Substitution series in a nanobody against a bacterial toxin

The target is a bacterial toxin: MPAKGGGVRLTPRAEADLEEIWLYSFKTWSLEQADRYHTALVEAFRDLASGRKSGRAAEVRAGMFKYPVGSHMLYYRIAETGLIVIRILHRRMDVGLHL

The starting nanobody, numbered sequentially along its chain, is: EVQLVESGGGVVQPGRSLRLSCAASGFLLHLFDMHWVRQAPGKGLEWIGNIYYNGKTNYNPSLKSLVTISRDDSTNTLYLQMNSLRAEDTAIYYCARSLFFTPPPDIGDFDYWGKGTLVTVSS

Modelled complex:
């Protein structure tokens, strides 16, 4: 997919989420599994930014979308500059009003 | 906070080699794609190359034989090795971050930039 534009940005909170997920996966399973899971998250960001995949509207926020990856839910918005990842939360927290 | 700090620039004679460093803080380098970009006096930005989060590298074809990008995950530092330096390599050299990268490079790919380090190649 060689499309220009449609970049991916993470809020500071989402960056912390991403790092915490990697560290947890590394401590719990292995470097290989942590890197594999990281790759799955990054590929989801790429697919959502390109439009190859689409999430569903997040019911508590206008203009916010959610998309599942493994044990996590990606919360994001689409802006003119591309995809903005707001949070990456464990799926049990998917129904949480912690957004 | 995310910060990128380049160092290692200075005045160097043509034909010599130079290694630039980019110290990263506030994030783990190997989880992102990292890039080197330069700007010669009076010119636009020129992308040099990147190292993907998985360690694979990709280079501007015009510079491929002259540069090598590497990183040290234990010190969270990105490197640019430049060989056989020429006067036209005089530029401010920046490191930059992207979450993921697909060629061709685009200014919108980069979410954080360093302040740059000046390299002057003169006899």
């Amino acid at each position: 997919m060689p499309a220009k534009g449609g970049g991916v940005r993470l809020t500071p909170r989402a960056e912390a989420d991403l790092e915490e997920i990697w560290l947890y996966s590394f401590k719990t399973w292995s470097l290989e599994q942590a890197d594999r899971y990281h790759t799955a998250l990054v590929e989801a960001f790429r697919d959502l930014a390109s439009g190859r995949k689409s999430g569903r509207a997040a019911e508590v926020r206008a203009g916010m979308f959610k998309y599942p990856v493994g044990s996590h839910m990606l919360y994001y918005r689409i802006a003119e500059t591309g995809l903005i990842v707001i949070r990456i939360l464990h799926r049990r927290m998917d129904v949480g009003l912690h957004l | 906070e995310v910060q990128l700090v380049e160092s290692g620039g200075g005045v160097v004679q043509p034909g010599r080699s130079l290694r630039l460093s980019c110290a990263a803080s506030g994030f783990l380098l190997h989880l992102f794609d990292m890039h080197w970009v330069r700007q010669a006096p009076g010119k636009g930005l020129e992308w040099i190359g990147n190292i993907y989060y998985n360690g694979k590298t990709n280079y501007n074809p015009s510079l491929k034989s002259l540069v090598t990008i590497s990183r040290d995950d234990s010190t969270n530092t990105l490197y640019l090795q430049m060989n056989s330096l020429r006067a036209e390599d005089t530029a401010i050299y920046y490191c930059a971050r992207s979450l993921f990268f697909t060629p061709p490079p685009d200014i919108g790919d980069f979410d954080y930039w360093g302040k740059g380090t000046l390299v002057t190649v003169s006899s």

All structures and binding outcomes described here are predicted, not measured.

With leucine 31 to lysine in the binder's CDR1, the modelled complex seems more loosely bound. Leu31 rests against target Trp22 and His38 and hydrogen-bonds to His38 through its backbone, whereas the mutant has no reliable placement. A charged side chain probably suits this aromatic surface poorly. The starting design remains the incumbent.

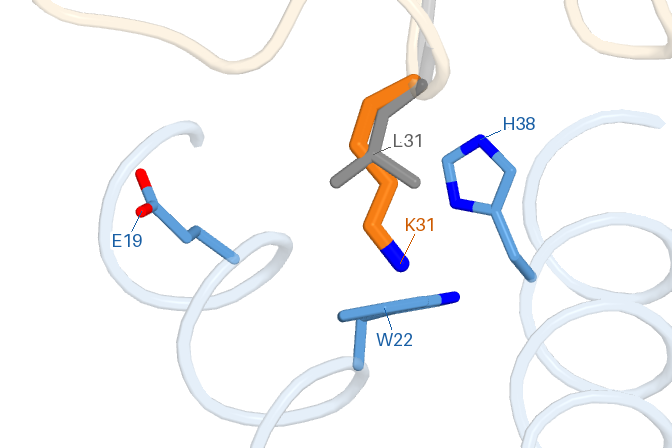
Binder leucine 31 (gray) to lysine (orange), overlaid on the incumbent's pose, with target Glu19, Trp22 and His38 in blue. Only one of the repeated predictions is pictured each time, with dashes for its possible hydrogen bonds; a bond that most other predictions lack is treated as absent in the text.

In this binder, leucine 31 to phenylalanine reduces predicted binding and is set aside. No dependable pose shows whether the ring could take over leucine's contacts with target Trp22 and His38. Hydrophobicity alone appears insufficient here, and size or shape may also matter.

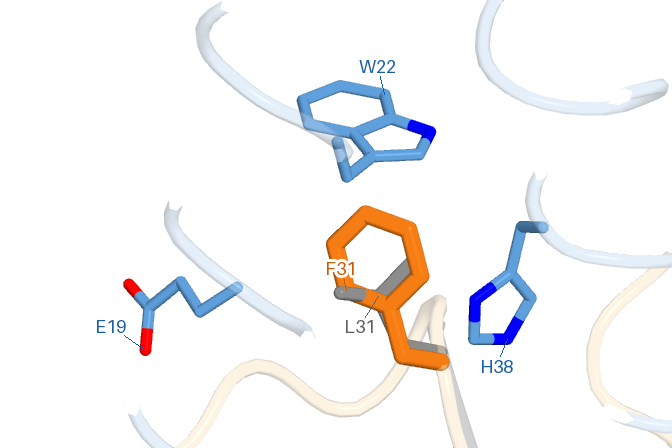
Binder leucine 31 to phenylalanine, overlaid on the incumbent's pose beside target Glu19, Trp22 and His38.

Changing leucine 28 to isoleucine in CDR1 should make binding tighter. Leu28 lies against target Glu19 and Trp22, while Ile28 meets Glu19 and Leu23 and adds a backbone hydrogen bond to Glu19. Nearby, binder His30 gains packing and a hydrogen bond with target Asp35, and binder Leu31 reaches target Glu19. Branching closer to the backbone may seat the whole loop better. This mutant becomes the incumbent.

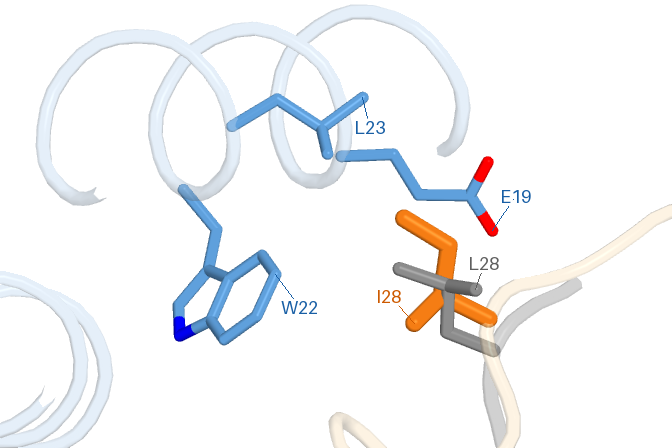
Binder leucine 28 to isoleucine, with target Glu19, Trp22 and Leu23.

With arginine 97 to glutamate in CDR3, the predicted complex seems far more loosely bound. Arg97 forms a salt bridge with target Glu15, and the mutant cannot be placed with confidence. The charge reversal presumably turns attraction into repulsion, and arginine is kept.

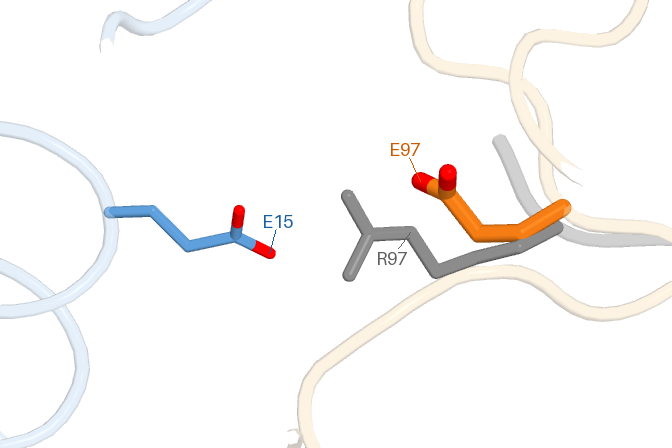
Binder arginine 97 to glutamate, overlaid on the incumbent's pose beside target Glu15.

In the binder's CDR1, phenylalanine 32 to glutamate sharply reduces computed binding. Phe32 leans on target Glu15, and its replacement leaves the pose uncertain. The likely cost is twofold: a packing ring is lost, and a negative charge arrives beside an acidic stretch of helix. The incumbent stands.

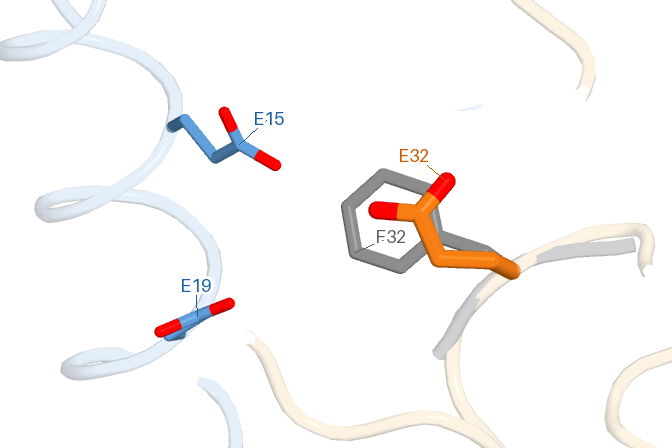
Binder phenylalanine 32 to glutamate, overlaid on the incumbent's pose beside target Glu15 and Glu19.

Introducing threonine 102 to valine in CDR3 is expected to make binding tighter. Neither residue touches the target consistently. Elsewhere, binder Leu99 gains target Arg9 and loses Phe45, while binder Phe100 loses target Arg46. Exchanging a hydroxyl for a methyl may shift the loop, but these contacts do not explain the gain. Val102 is carried forward.

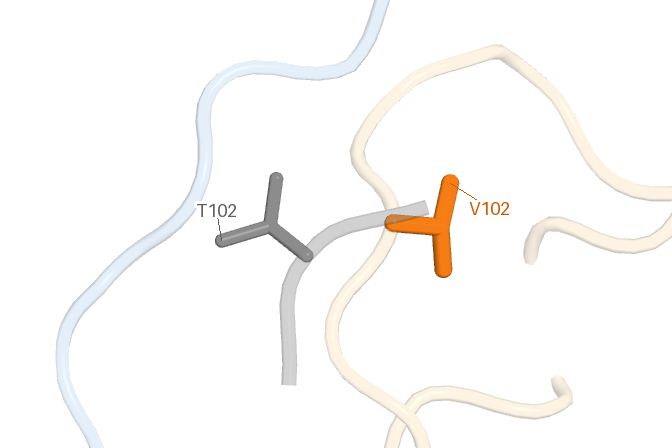
Binder threonine 102 to valine, with the earlier binder overlaid on the new pose and no target residue near enough to draw.

With binder leucine 31 to isoleucine, the modelled complex seems less tightly bound. Ile31 keeps the contacts with target Glu19, Trp22 and His38, including the backbone hydrogen bond, and also reaches Leu18. The contacts thus offer no clear reason for the decline, although leucine's shape may simply fit better. Leu31 stays.

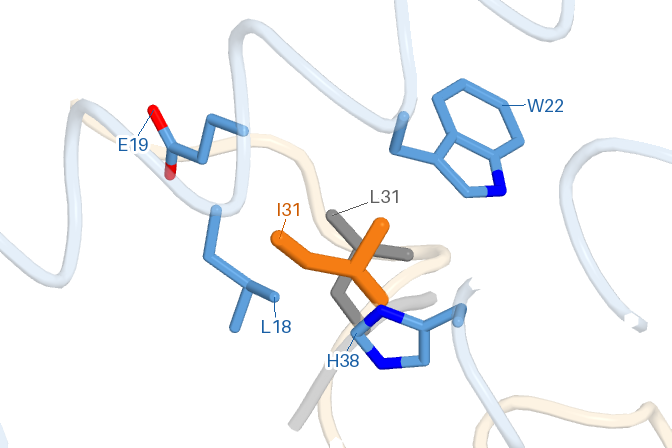
Binder leucine 31 to isoleucine, with target Leu18, Glu19, Trp22 and His38.

In the binder's CDR3, aspartate 109 to tyrosine boosts predicted binding. Asp109 has no lasting contact, Tyr109 only grazes target Gly6, and binder Tyr53 loses its contact with target His38. So light a touch hardly accounts for the result; removing a negative charge from a binder facing several acidic residues may contribute. The mutant becomes the incumbent.

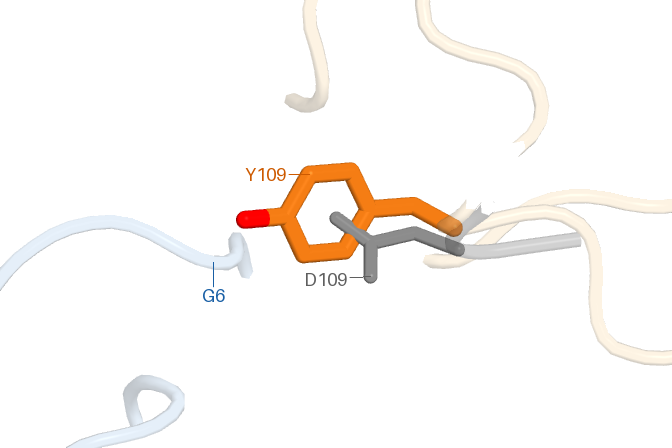
Binder aspartate 109 to tyrosine, with target Gly6.

Changing arginine 97 to histidine in the binder should make binding much weaker. The incumbent's salt bridge to target Glu15 gives way to a model with no trustworthy pose. Histidine is shorter and mostly uncharged at neutral pH, which suggests that this position needs reach and positive charge, beyond merely avoiding an acid. Arg97 is retained.

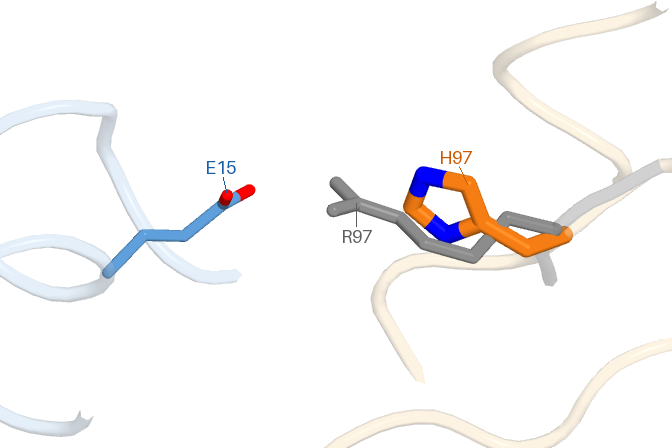
Binder arginine 97 to histidine, overlaid on the incumbent's pose beside target Glu15.

With leucine 31 to isoleucine, now in the binder carrying Tyr109, the computed complex seems more loosely bound. Packing against target Glu19, Trp22 and His38 persists, as does the backbone hydrogen bond, and binder Phe100 gains target Leu18. The contacts again leave the loss unexplained, but the preference for leucine holds in both backgrounds, and the incumbent is unchanged.

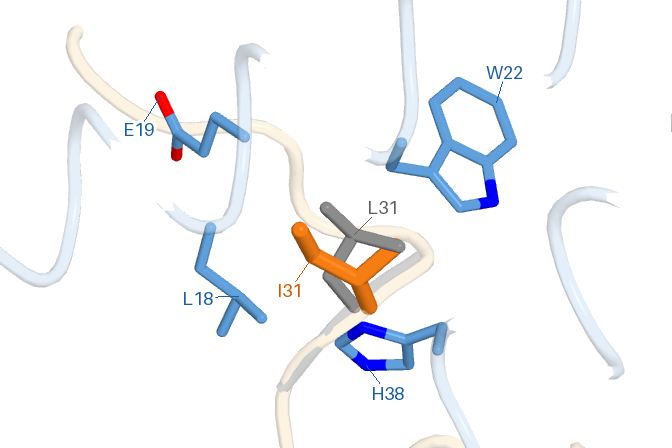
Binder leucine 31 to isoleucine in the Tyr109 background, with target Leu18, Glu19, Trp22 and His38.

Introducing tyrosine 53 to threonine in CDR2 is expected to weaken binding greatly. Tyr53 lies across target Thr39 and Val42 and hydrogen-bonds to Glu43, whereas the mutant finds no well-defined position. Threonine also has a hydroxyl, but is probably too short to span these helical residues. Tyrosine stays.

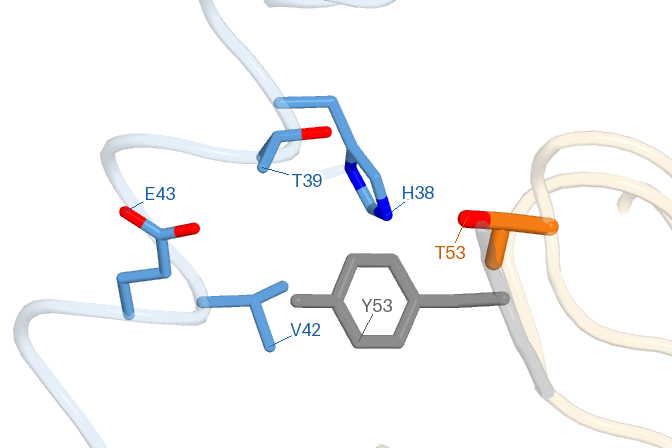
Binder tyrosine 53 to threonine, with target His38, Thr39, Val42 and Glu43.

In the binder's CDR3, phenylalanine 101 to tyrosine reduces modelled binding. Phe101 sits against target Val42 and Arg46; Tyr101 keeps Arg46 but trades Val42 for Gly6, Gly7 and Val8. Binder Tyr53 regains target His38, while binder Phe32 loses target Leu18. The added hydroxyl may push the ring off a favorable nonpolar contact. The substitution is dropped.

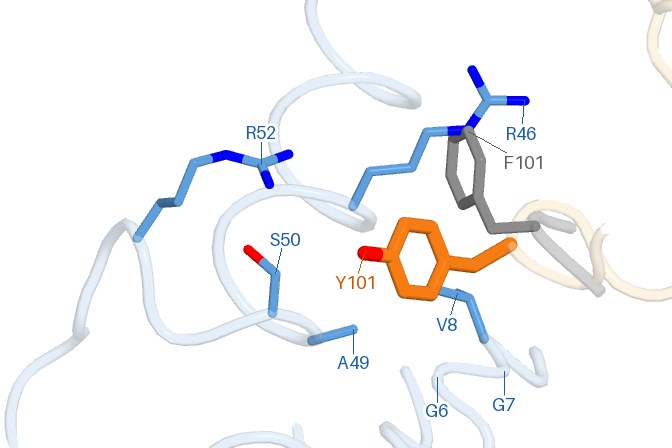
Binder phenylalanine 101 to tyrosine, with target residues including Gly6, Gly7, Val8 and Arg46.

Changing proline 105 to threonine in CDR3 should make binding tighter. Neither residue holds a stable contact with the target, so the interface gives no direct explanation. Releasing proline's backbone constraint could let the loop settle more comfortably. Thr105 joins the incumbent.

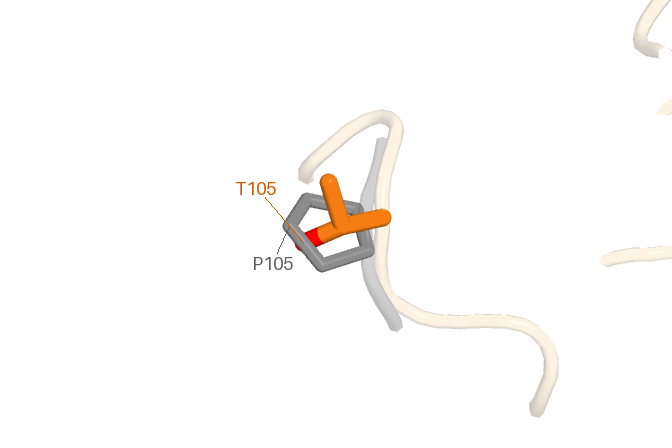
Binder proline 105 to threonine, with no target residue near enough to draw.

With binder phenylalanine 101 to methionine, the predicted complex seems far more loosely bound. Met101 retains target Arg46 but, like tyrosine, loses Val42. Binder Tyr53 picks up target His38 while losing its hydrogen bond to Glu43, and the backbone pairing of binder Phe100 with target Val8 disappears. A rigid ring may brace these neighboring interactions better than a flexible chain can. Phe101 is kept.

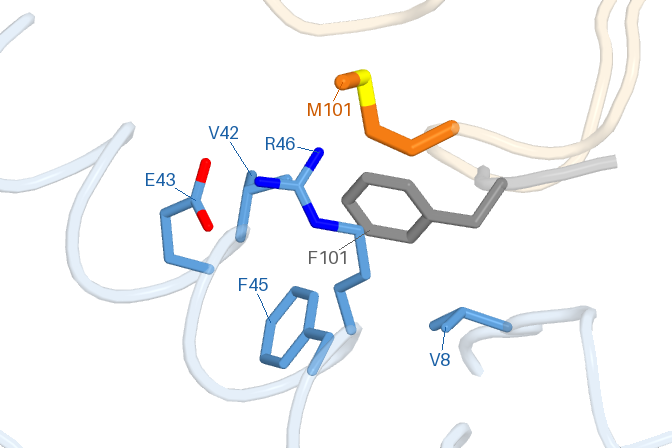
Binder phenylalanine 101 to methionine, with target Val8, Val42, Glu43, Phe45 and Arg46.

In this binder, phenylalanine 32 to tyrosine does not appreciably alter predicted binding. Both rings contact target Leu18 and Glu19, but tyrosine gives up Glu15 and hydrogen-bonds to Glu19. The gain and loss may roughly cancel, and the incumbent keeps Phe32.

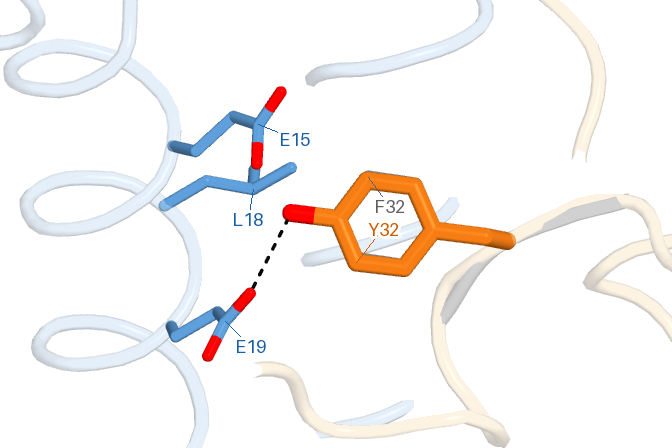
Binder phenylalanine 32 to tyrosine, with target Glu15, Leu18 and Glu19.

Introducing phenylalanine 100 to histidine in CDR3 is expected to make binding much weaker. Phe100 nestles among target Leu10, Val42 and Phe45 while its backbone hydrogen-bonds to that of Val8. The mutant yields no credible pose, plausibly because a smaller, polar ring is a poor match for this hydrophobic patch between strand and helix. It is not carried forward.

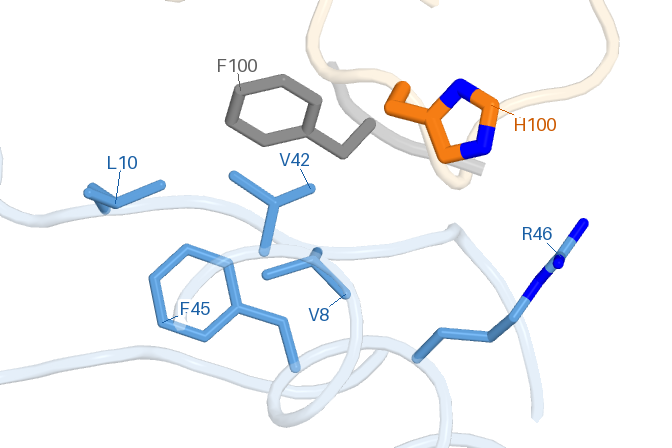
Binder phenylalanine 100 to histidine, overlaid on the incumbent's pose beside target Val8, Leu10, Val42, Phe45 and Arg46.

With binder tyrosine 53 to asparagine, the modelled complex seems much more loosely bound. Tyrosine's packing against target Thr39 and Val42 and its hydrogen bond to Glu43 are replaced by glancing contact with His38 and Val42. As with threonine, a short polar side chain seems unable to stand in for the ring, and Tyr53 remains.

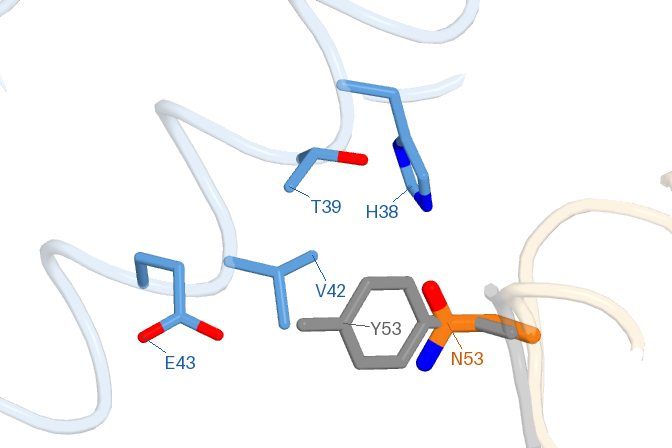
Binder tyrosine 53 to asparagine, with target His38, Thr39, Val42 and Glu43.

In this binder, isoleucine 28 to histidine greatly reduces computed binding. In the incumbent, Ile28 contacts target Glu19, Trp22 and Leu23. His28 keeps the packing and backbone hydrogen bond with Glu19 and adds a side-chain hydrogen bond to it, but loses Trp22 and Leu23. The polar bond apparently cannot repay the lost hydrophobic packing, and Ile28 is retained.

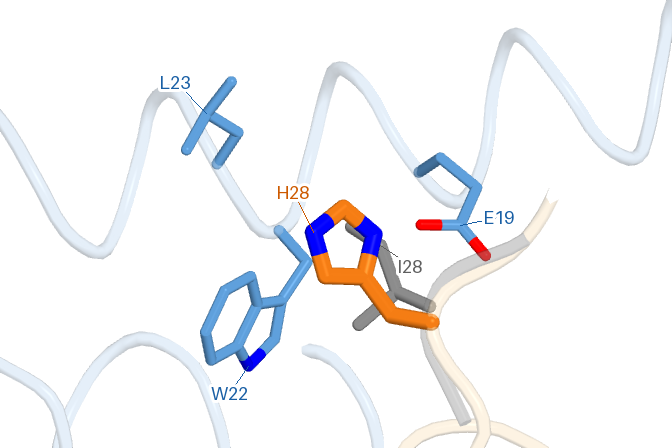
Binder isoleucine 28 to histidine, with target Glu19, Trp22 and Leu23.

The best design in the series combines leucine 28 to isoleucine, threonine 102 to valine, proline 105 to threonine and aspartate 109 to tyrosine. It is predicted to bind far better than the starting nanobody, with a confidently modelled interface. Its sequence is: EVQLVESGGGVVQPGRSLRLSCAASGFILHLFDMHWVRQAPGKGLEWIGNIYYNGKTNYNPSLKSLVTISRDDSTNTLYLQMNSLRAEDTAIYYCARSLFFVPPTDIGYFDYWGKGTLVTVSS

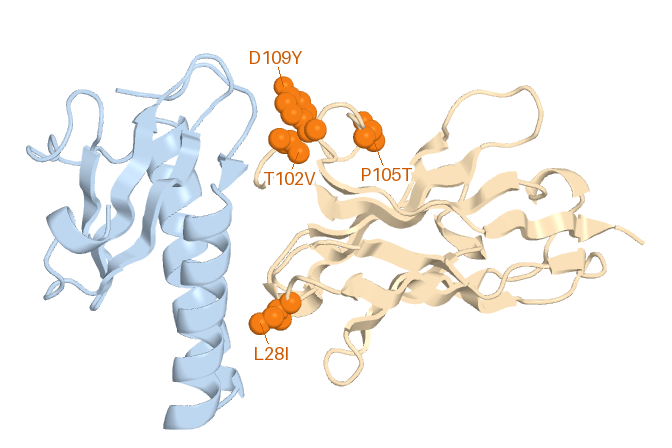
The final complex, with the target in pale blue, the binder in pale orange and the side chains that differ from the start as orange spheres.

Against this target, the predictions favor closely fitted hydrophobic side chains supported by specific polar contacts. In CDR1, they favor isoleucine at 28 against target Glu19, Trp22 and Leu23, leucine at 31 against target Trp22 and His38, and phenylalanine or tyrosine at 32. Binder His30 also engages target Trp22 and Asp35, though it is not varied. In CDR2, position 53 does best with tyrosine, which covers target Thr39 and Val42 and reaches Glu43. In CDR3, the preference is for arginine at 97 opposite target Glu15, and phenylalanines at 100 and 101 over the patch formed by target Leu10, Val42, Phe45 and Arg46. Binder Val102, Thr105 and Tyr109 are favored despite little or no direct contact.

The predictions disfavor acidic residues near target Glu15, loss of the binder's arginine at 97, short side chains at 53, histidine at 28 or 100, and even conservative replacements at 31 and 101. An added contact or hydrogen bond does not by itself improve predicted binding, particularly when it comes at the expense of hydrophobic packing.